User: An aspartate sits among the largely hydrophobic side chains of a helix on this target, the DNA primase/nucleoside triphosphatase C-terminal domain-containing protein from Micrococcaceae. How does this antibody Fv meet it?

Target: MTMSDYSRFISDCIAADAGEDHGLTDDELYGVYISWCALRRQIPEPCKAFWAAMAKLGFDERRRINRRYVRPGLRMTGPAAVDYILASRASLA

Starting Fv, numbered sequentially along each chain: VH: QVQLVQSGAEVKKPGSSVKVSCKASGYTFDYFITNWVRQAPGQGLEWMGRIVLFFDTKDYNGKFKGRVTITADKSTSTAYMELSSLRSEDTAVYYCARSWSGLVGLDYWGQGTLVTVSS VL: DIVMTQTPLSLPVTPGEPASISCRSSKSVQFDDGYNILYWYLQKPGQSPQLLIYQASKRASGVPDRFSGSGSGTDFTLKISRVEAEDVGVYYCAQLLYFPVTFGGGTKVEIK

A model of the two together, with the target as the first chain:
């Protein structure tokens, strides 16, 4: 997977969020990447390679918000976000 | 070629347990969702539960009141469903089925395993 | 549990003619920004079920374009534009949004 492919992942799945108490955990960001790969019928890169790419794209800042470490100012969006929620959750009430 | 091959038919007595296996090939088992669905003779489809290996989660149909246990062995690419305290109404064909992701649904199914519960 | 109601229960069809199957859910199966978590399966005689339609309207790989799905929220339809002999079997709708996953009672399509 090239840096161009990782940039496409960000473009397809990640949006800025103006809410100051919003952000994505490591598990959420990598999880939505897994869902994005699945929808494209691609085998995801290992965690280490993924995080190296995220750092190069400027997504290495983490901040503690509400007792969780998140990459601030981000939300997940698009079909991969929906897929992640459905795959990772037991039920929607 | 994606393939799900299940263990053979079983005849069981009420009160016993059955463990059905589902061996996957032709895909990277660890990145997919494996579901279990049963079909009583002449009847429709009933979802039993699923295992999501990548997110390390399991979801069960509460109808079975904890009688169902779904597990997997990554080293053999095999999922298992164990149903305990068997009753005659548990007589059914048991299917495993995979899904690509949370959105795609159950795209490949095993051949089914007939479990007959009789005294 | 979400109840999935299919009509008709039995659908005898002349080859080459259209067929239409209705599926209604007891609760909306639409998630978020318009994703309908609704699926159609065909179980041919003596076979395991096979996926035909996902997300209400998208054809699974290898499914002929004579099959189409439509609808949103609680009301869904599967159409076969020209039924062929190989299309006989029982059709099931399913919702995967709420657990437990639930299936409709089935619609038996047969050649008359």

Expert: That is target Asp83, which hydrogen-bonds to the heavy Ser101 side chain and the backbone of heavy Gly102 and Leu103. These structures and all effects on binding come from a model, with no experiment behind them. Each trial is compared with the template, the best design so far.

User: What happens with heavy Phe54Thr and Leu103Tyr, plus light Tyr98Asn and Phe99Tyr?

Expert: This trial underperforms badly in silico. Heavy Leu103 normally nestles against target Leu39, Val82, Asp83 and Leu86, while heavy Phe54 covers target Tyr30 and Ile34. Tyrosine may crowd the first site and threonine underfill the second, but no reliable pose emerges to check this.

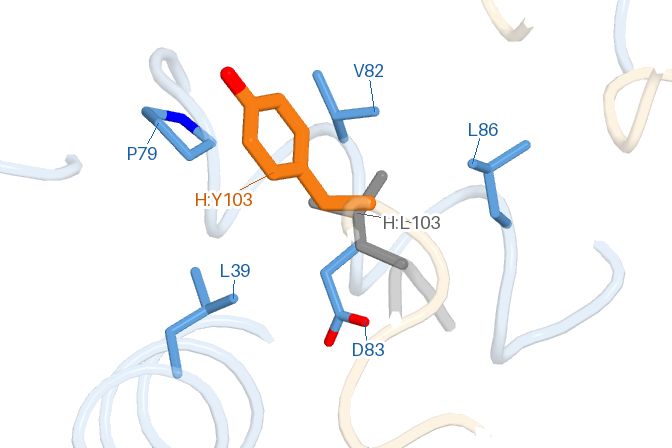
Heavy Leu103Tyr near target Leu39, Val82 and Asp83, with the old side chain gray, the new one orange and the target blue. Here and below, any dashes link polar atoms that lie close in one sampled model; the text goes by what most predictions agree on, which may be fewer bonds.

User: How about heavy Thr57Lys with light Phe31Tyr?

Expert: The pair comes out about level in silico, so the template stays. Heavy Lys57 only grazes target Ser88. Light Tyr31 keeps the phenylalanine's contacts with target Val82 and Ile85 and reaches Leu92, but light Tyr98 loses that same leucine, perhaps an even trade.

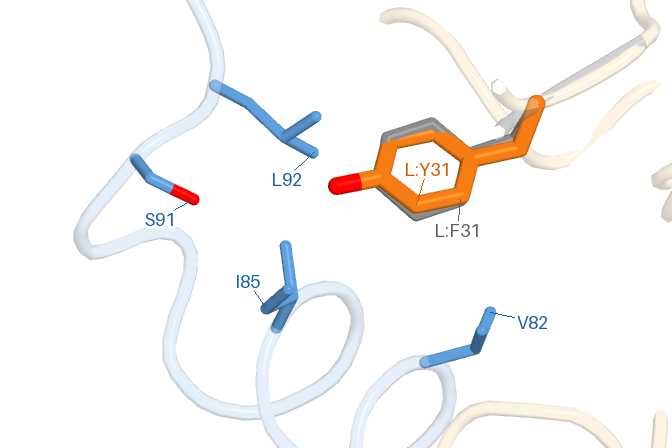
Light Phe31Tyr with target Val82, Ile85 and Leu92.

User: And heavy Tyr31Trp and Leu103Thr, with light Tyr98Met and Phe99Trp?

Expert: They underperform in silico. Heavy Thr103 adds a hydrogen bond to target Asp83 but gives up Leu39 and Leu86. Heavy Trp31 gains target Ile34, light Met98 shifts from target Leu92 to Ala93, and light Trp99 bonds to the target Ala90 backbone. The lost hydrophobic packing may outweigh these additions.

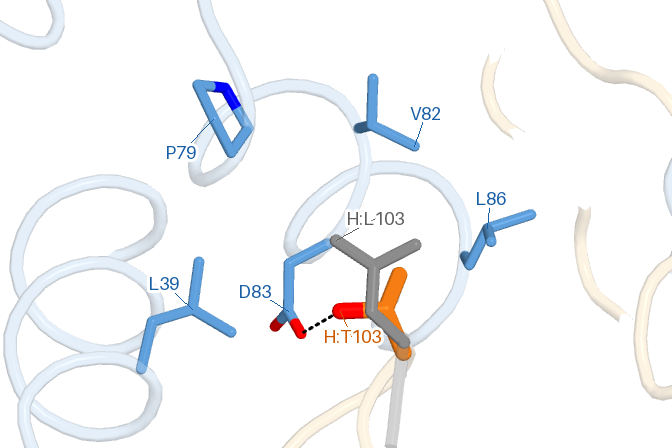
Heavy Leu103Thr with target Leu39, Asp83 and Leu86.

User: What of heavy Ser101Met with light Tyr35Met, Tyr98His and Phe99Tyr?

Expert: In silico, the set underperforms, and its placement is uncertain. Methionine cannot reproduce the heavy Ser101 hydroxyl bond to target Asp83, and light position 35 loses the ring that lay against target Pro79 and Val82. Either could contribute.

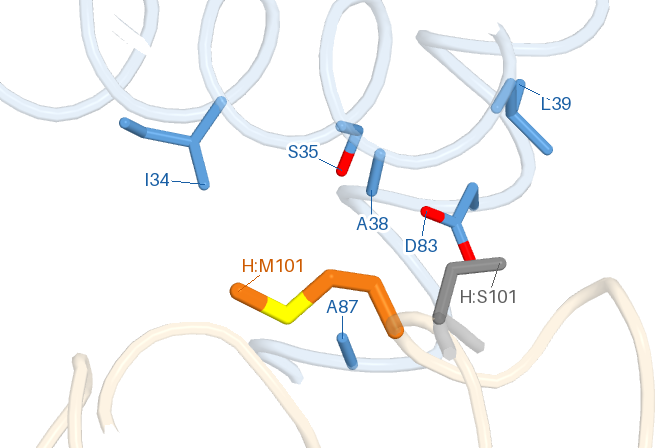
Heavy Ser101Met near target Ala38, Leu39 and Asp83.

User: How do heavy Thr28Arg and light Leu97Tyr fare?

Expert: The two underperform in silico. Heavy Arg28 rests on target Ile43, which threonine only brushed. Light Tyr97 meets target Leu86 and Arg89, bonding to the latter through its backbone. However, light positions 97 and 98 both let go of target Leu92, a possible cost.

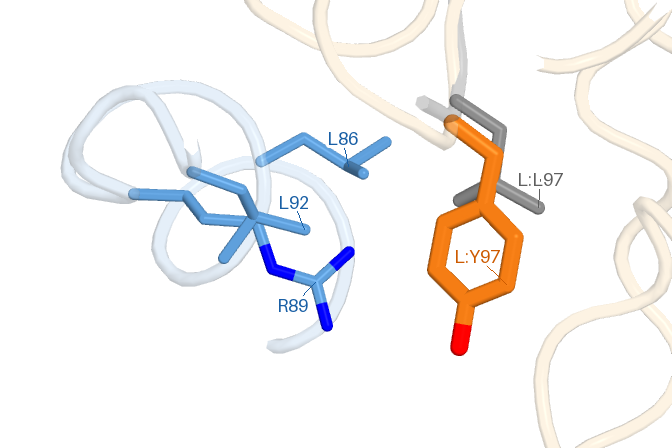
Light Leu97Tyr with target Leu86, Arg89 and Leu92.

User: What about heavy Ser101Asn and Leu103Tyr?

Expert: This design underperforms in silico, with no dependable pose. Both changes enlarge CDR-H3 residues that meet target Asp83. Asparagine can donate a hydrogen bond, but it or the tyrosine may fit poorly here.

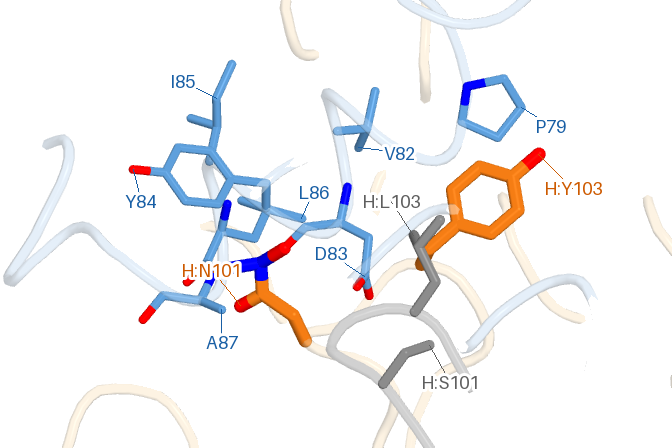
Heavy Leu103Tyr and Ser101Asn around target Val82, Asp83 and Leu86.

User: And heavy Arg50Leu with light Tyr98Ile?

Expert: They underperform by a wide margin in silico. Heavy Arg50 bonds to the backbone of target Leu86, Ala87 and Arg89, where the helix ends and carbonyls tend to be exposed. Leucine offers no side-chain donor, a plausible cause, though the pose is unresolved and light Tyr98, which touched target Leu92, also changes.

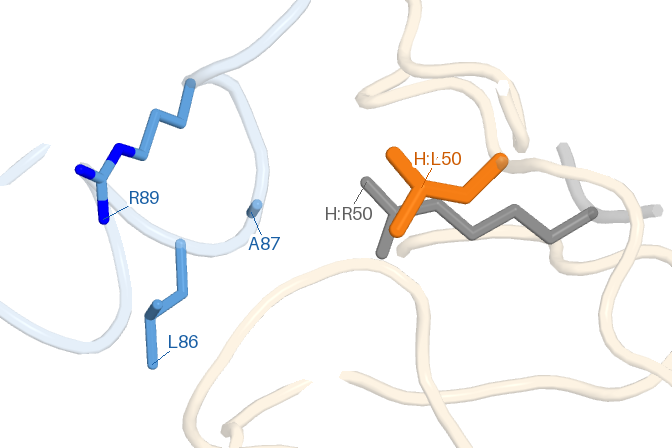
Heavy Arg50Leu with target Leu86, Ala87 and Arg89.

User: What comes of heavy Phe55Glu and Ser101Phe, with light Phe31Ile and Phe99Gln?

Expert: The combination underperforms heavily in silico and cannot be placed with confidence. Glutamate brings charge to where heavy Phe55 covered target Gly31, Tyr84, Ala87 and Ser88, and heavy Phe101 has no hydroxyl for target Asp83. Both look unfavorable, but neither is isolated.

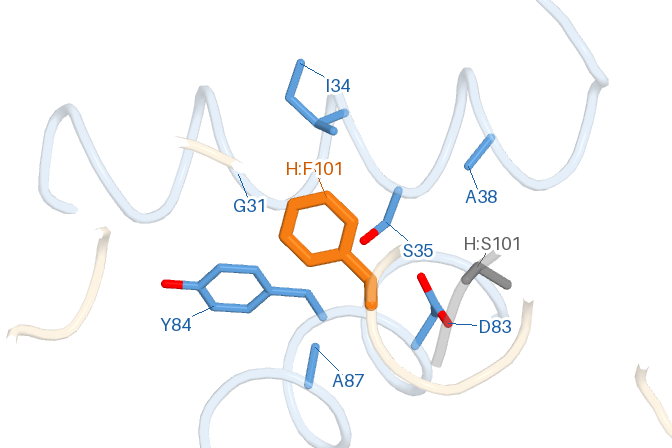
Heavy Ser101Phe near target Ile34, Ala38 and Asp83.

User: How about heavy Tyr31Glu, Val52Ile and Gly102Ala, with light Ser61Ile?

Expert: In silico this underperforms sharply, leaving no trustworthy pose. Glutamate removes the heavy Tyr31 ring from target Pro44, which may matter. Heavy Gly102 bonds through its backbone, which alanine retains, and the other positions had little or no contact, so the cause remains unclear.

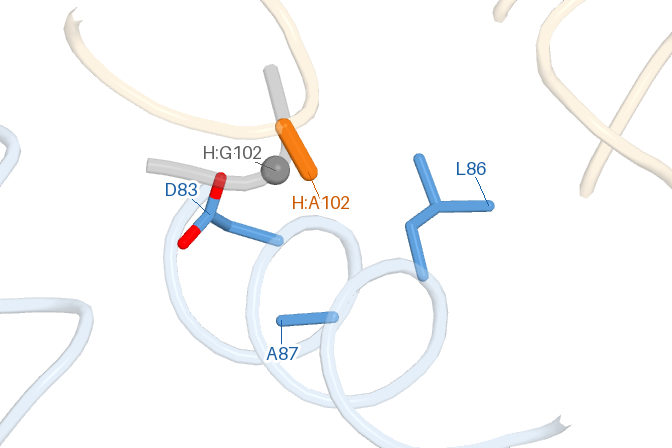
Heavy Gly102Ala with target Asp83, Leu86 and Ala87.

User: What do light Ile37Leu and Phe99Leu do?

Expert: Together they underperform in silico. In the template, light Ile37 touches target Leu86 and light Phe99 lies against target Arg89 and Ala90. Both stay hydrophobic, so shape may matter, but the new pose is too uncertain to say.

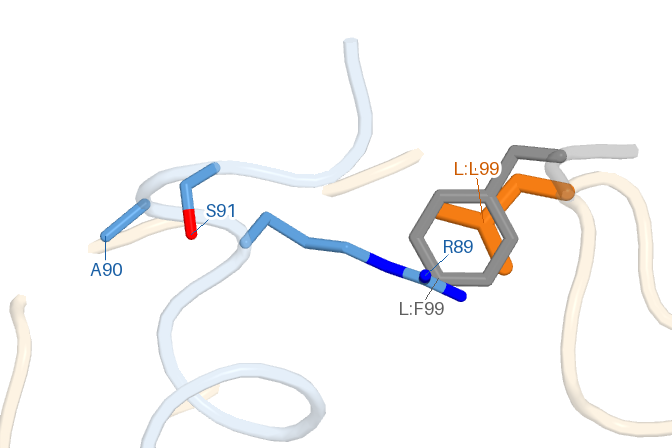
Light Phe99Leu with target Arg89, Ala90 and Ser91.

User: And heavy Phe54Tyr, Phe55Met and Val104Leu, with light Phe31Tyr?

Expert: This set outperforms by a wide margin in silico and becomes the template. Heavy Leu104 reaches target Ala38, Leu39 and Arg41, where valine made no lasting contact. Heavy Tyr54 keeps target Ile34 but drops Tyr30, and heavy Met55 keeps target Tyr84, Ala87 and Ser88 but drops Gly31. Light Tyr31 takes over target Leu92 from light Leu97 and Tyr98.

Elsewhere, heavy Phe32 meets target Ile43 and light Tyr54 hydrogen-bonds to target Arg41. Broader coverage around that arginine may explain the gain, though no single change can claim it.

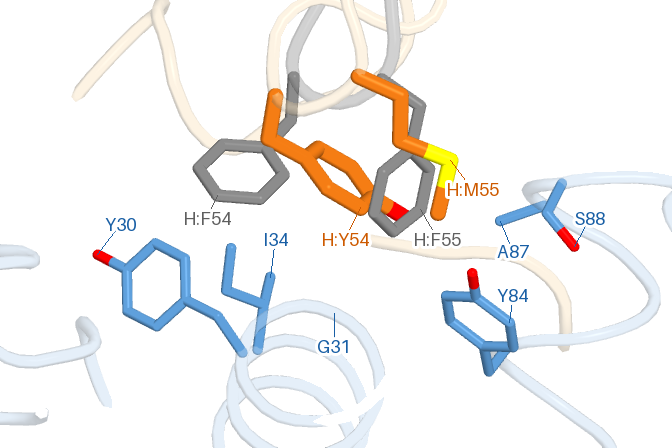
Heavy Phe55Met and Phe54Tyr with target Ile34, Tyr84, Ala87 and Ser88.

User: What happens with heavy Asp59Ile, Leu103Met and Leu104Lys, plus light Ile37Met?

Expert: The result underperforms severely in silico. Heavy Met103 loses target Leu39, Leu86 and the backbone bond to Asp83. Heavy Lys104 disengages, perhaps repelled by target Arg41. Heavy Ile59 settles against target Arg89 and Ala90, and light Met37 keeps target Leu86, but this apparently cannot offset the CDR-H3 losses.

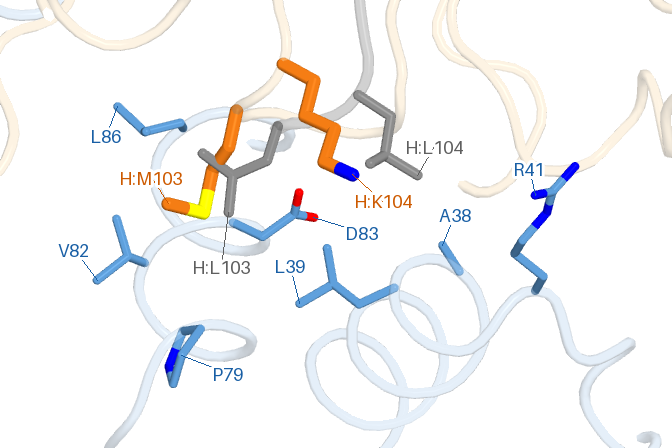
Heavy Leu103Met and Leu104Lys with target Leu39, Arg41 and Asp83.

User: How do heavy Thr57Lys and Gly102Val fare?

Expert: They outperform in silico, and both enter the template. Heavy Val102 preserves the backbone bond to target Asp83 and adds packing on Leu86 and Ala87, although heavy Leu103 cedes target Leu86 and heavy Leu104 loses target Ala38. Heavy Lys57, unlike threonine, lies against target Ser88 and bonds to the Arg89 backbone. Heavy Arg50 also no longer sits near that arginine's like charge. The lysine came in a neutral pair earlier, so its value may depend on its neighbors.

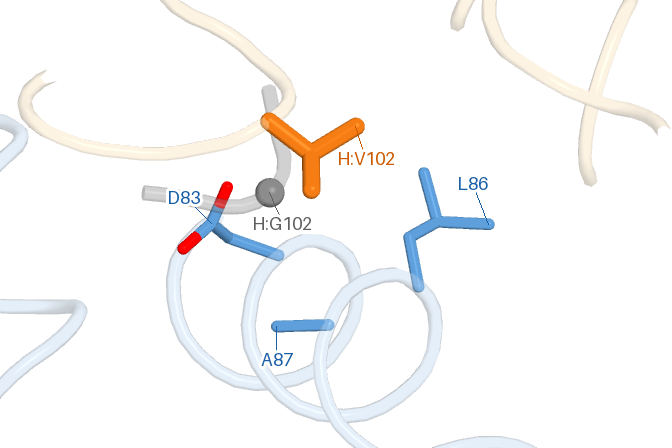
Heavy Gly102Val with target Asp83, Leu86 and Ala87.

User: What about heavy Met55Asn and Lys57Thr?

Expert: In silico, they underperform. Heavy Asn55 loses target Tyr84 and only skims Ala87 and Ser88. Heavy Thr57 forfeits the backbone bond to target Arg89, whose charge again approaches heavy Arg50. CDR-H1 contacts with target Ile34 and Ile43 also slip, suggesting that the shorter side chains loosen the wider fit.

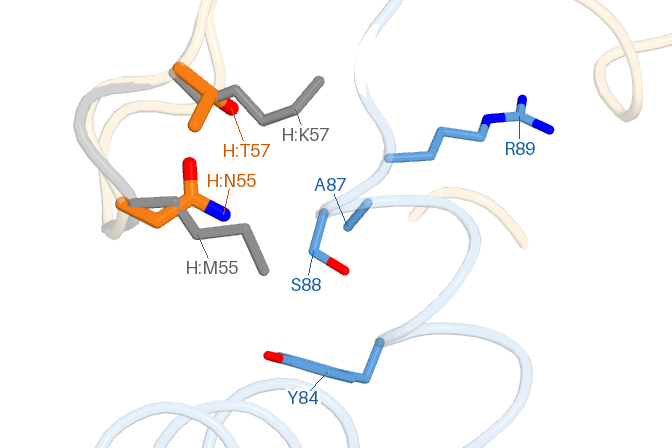
Heavy Met55Asn and Lys57Thr with target Tyr84, Ser88 and Arg89.

User: And heavy Val52Trp with Val102Phe?

Expert: This pair underperforms in silico. Heavy Trp52 presses on target Ala87, which valine only grazed, and heavy Phe102 keeps its predecessor's contacts. Yet heavy Arg50 loses its bonds to the target Leu86 and Ala87 backbone, possibly displaced by the added bulk.

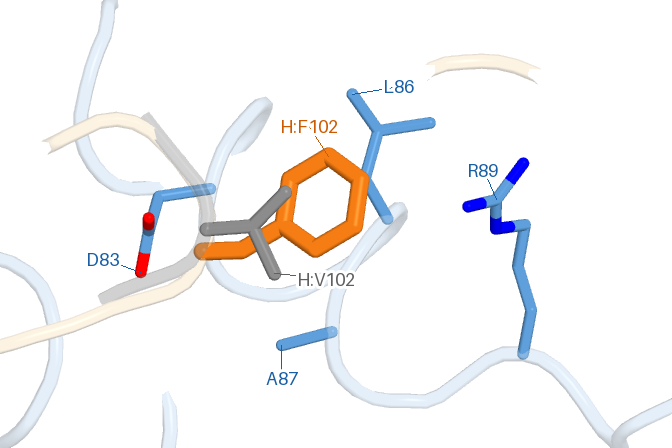
Heavy Val102Phe with target Asp83, Leu86 and Ala87.

User: Which design is best overall?

Expert: The template carrying heavy Phe54Tyr, Phe55Met, Thr57Lys, Gly102Val and Val104Leu, plus light Phe31Tyr. It far outperforms the start in silico, with a confidently predicted interface.

Its sequences: VH: QVQLVQSGAEVKKPGSSVKVSCKASGYTFDYFITNWVRQAPGQGLEWMGRIVLYMDKKDYNGKFKGRVTITADKSTSTAYMELSSLRSEDTAVYYCARSWSVLLGLDYWGQGTLVTVSS VL: DIVMTQTPLSLPVTPGEPASISCRSSKSVQYDDGYNILYWYLQKPGQSPQLLIYQASKRASGVPDRFSGSGSGTDFTLKISRVEAEDVGVYYCAQLLYFPVTFGGGTKVEIK

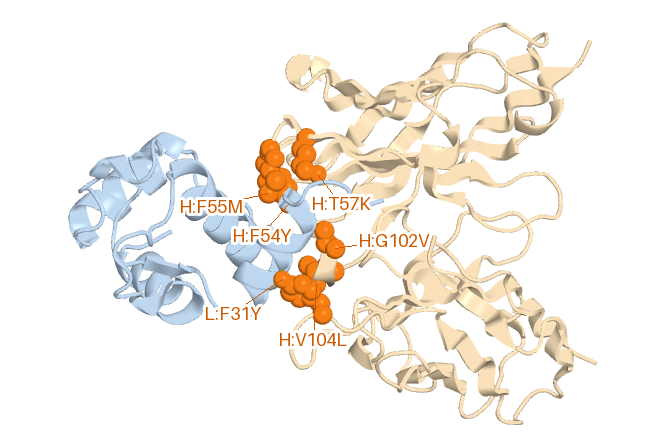
The final complex, with the target pale blue, the binder pale orange and side chains differing from the start as orange spheres.

User: What does this target want from a binder?

Expert: The predictions favor meeting target Asp83 with a small hydroxyl at heavy 101 and the backbone of heavy 102 and 103. Around it, they favor valine at heavy 102 for target Leu86 and Ala87, and leucines at heavy 103 and 104 for target Leu39. At the helix end, heavy Arg50 and Lys57 supply donors to the target backbone, while heavy Met55 covers target Tyr84. Aromatics at heavy 31, 32, 54 and 100 and light 31, 35 and 99 line the rim.

They lean against replacing heavy Ser101, Leu103 or Arg50, placing polar side chains at heavy 55 or positive charge at heavy 104, and crowding target Ala87 with large rings. Since the changes come in groups, each preference remains an inference.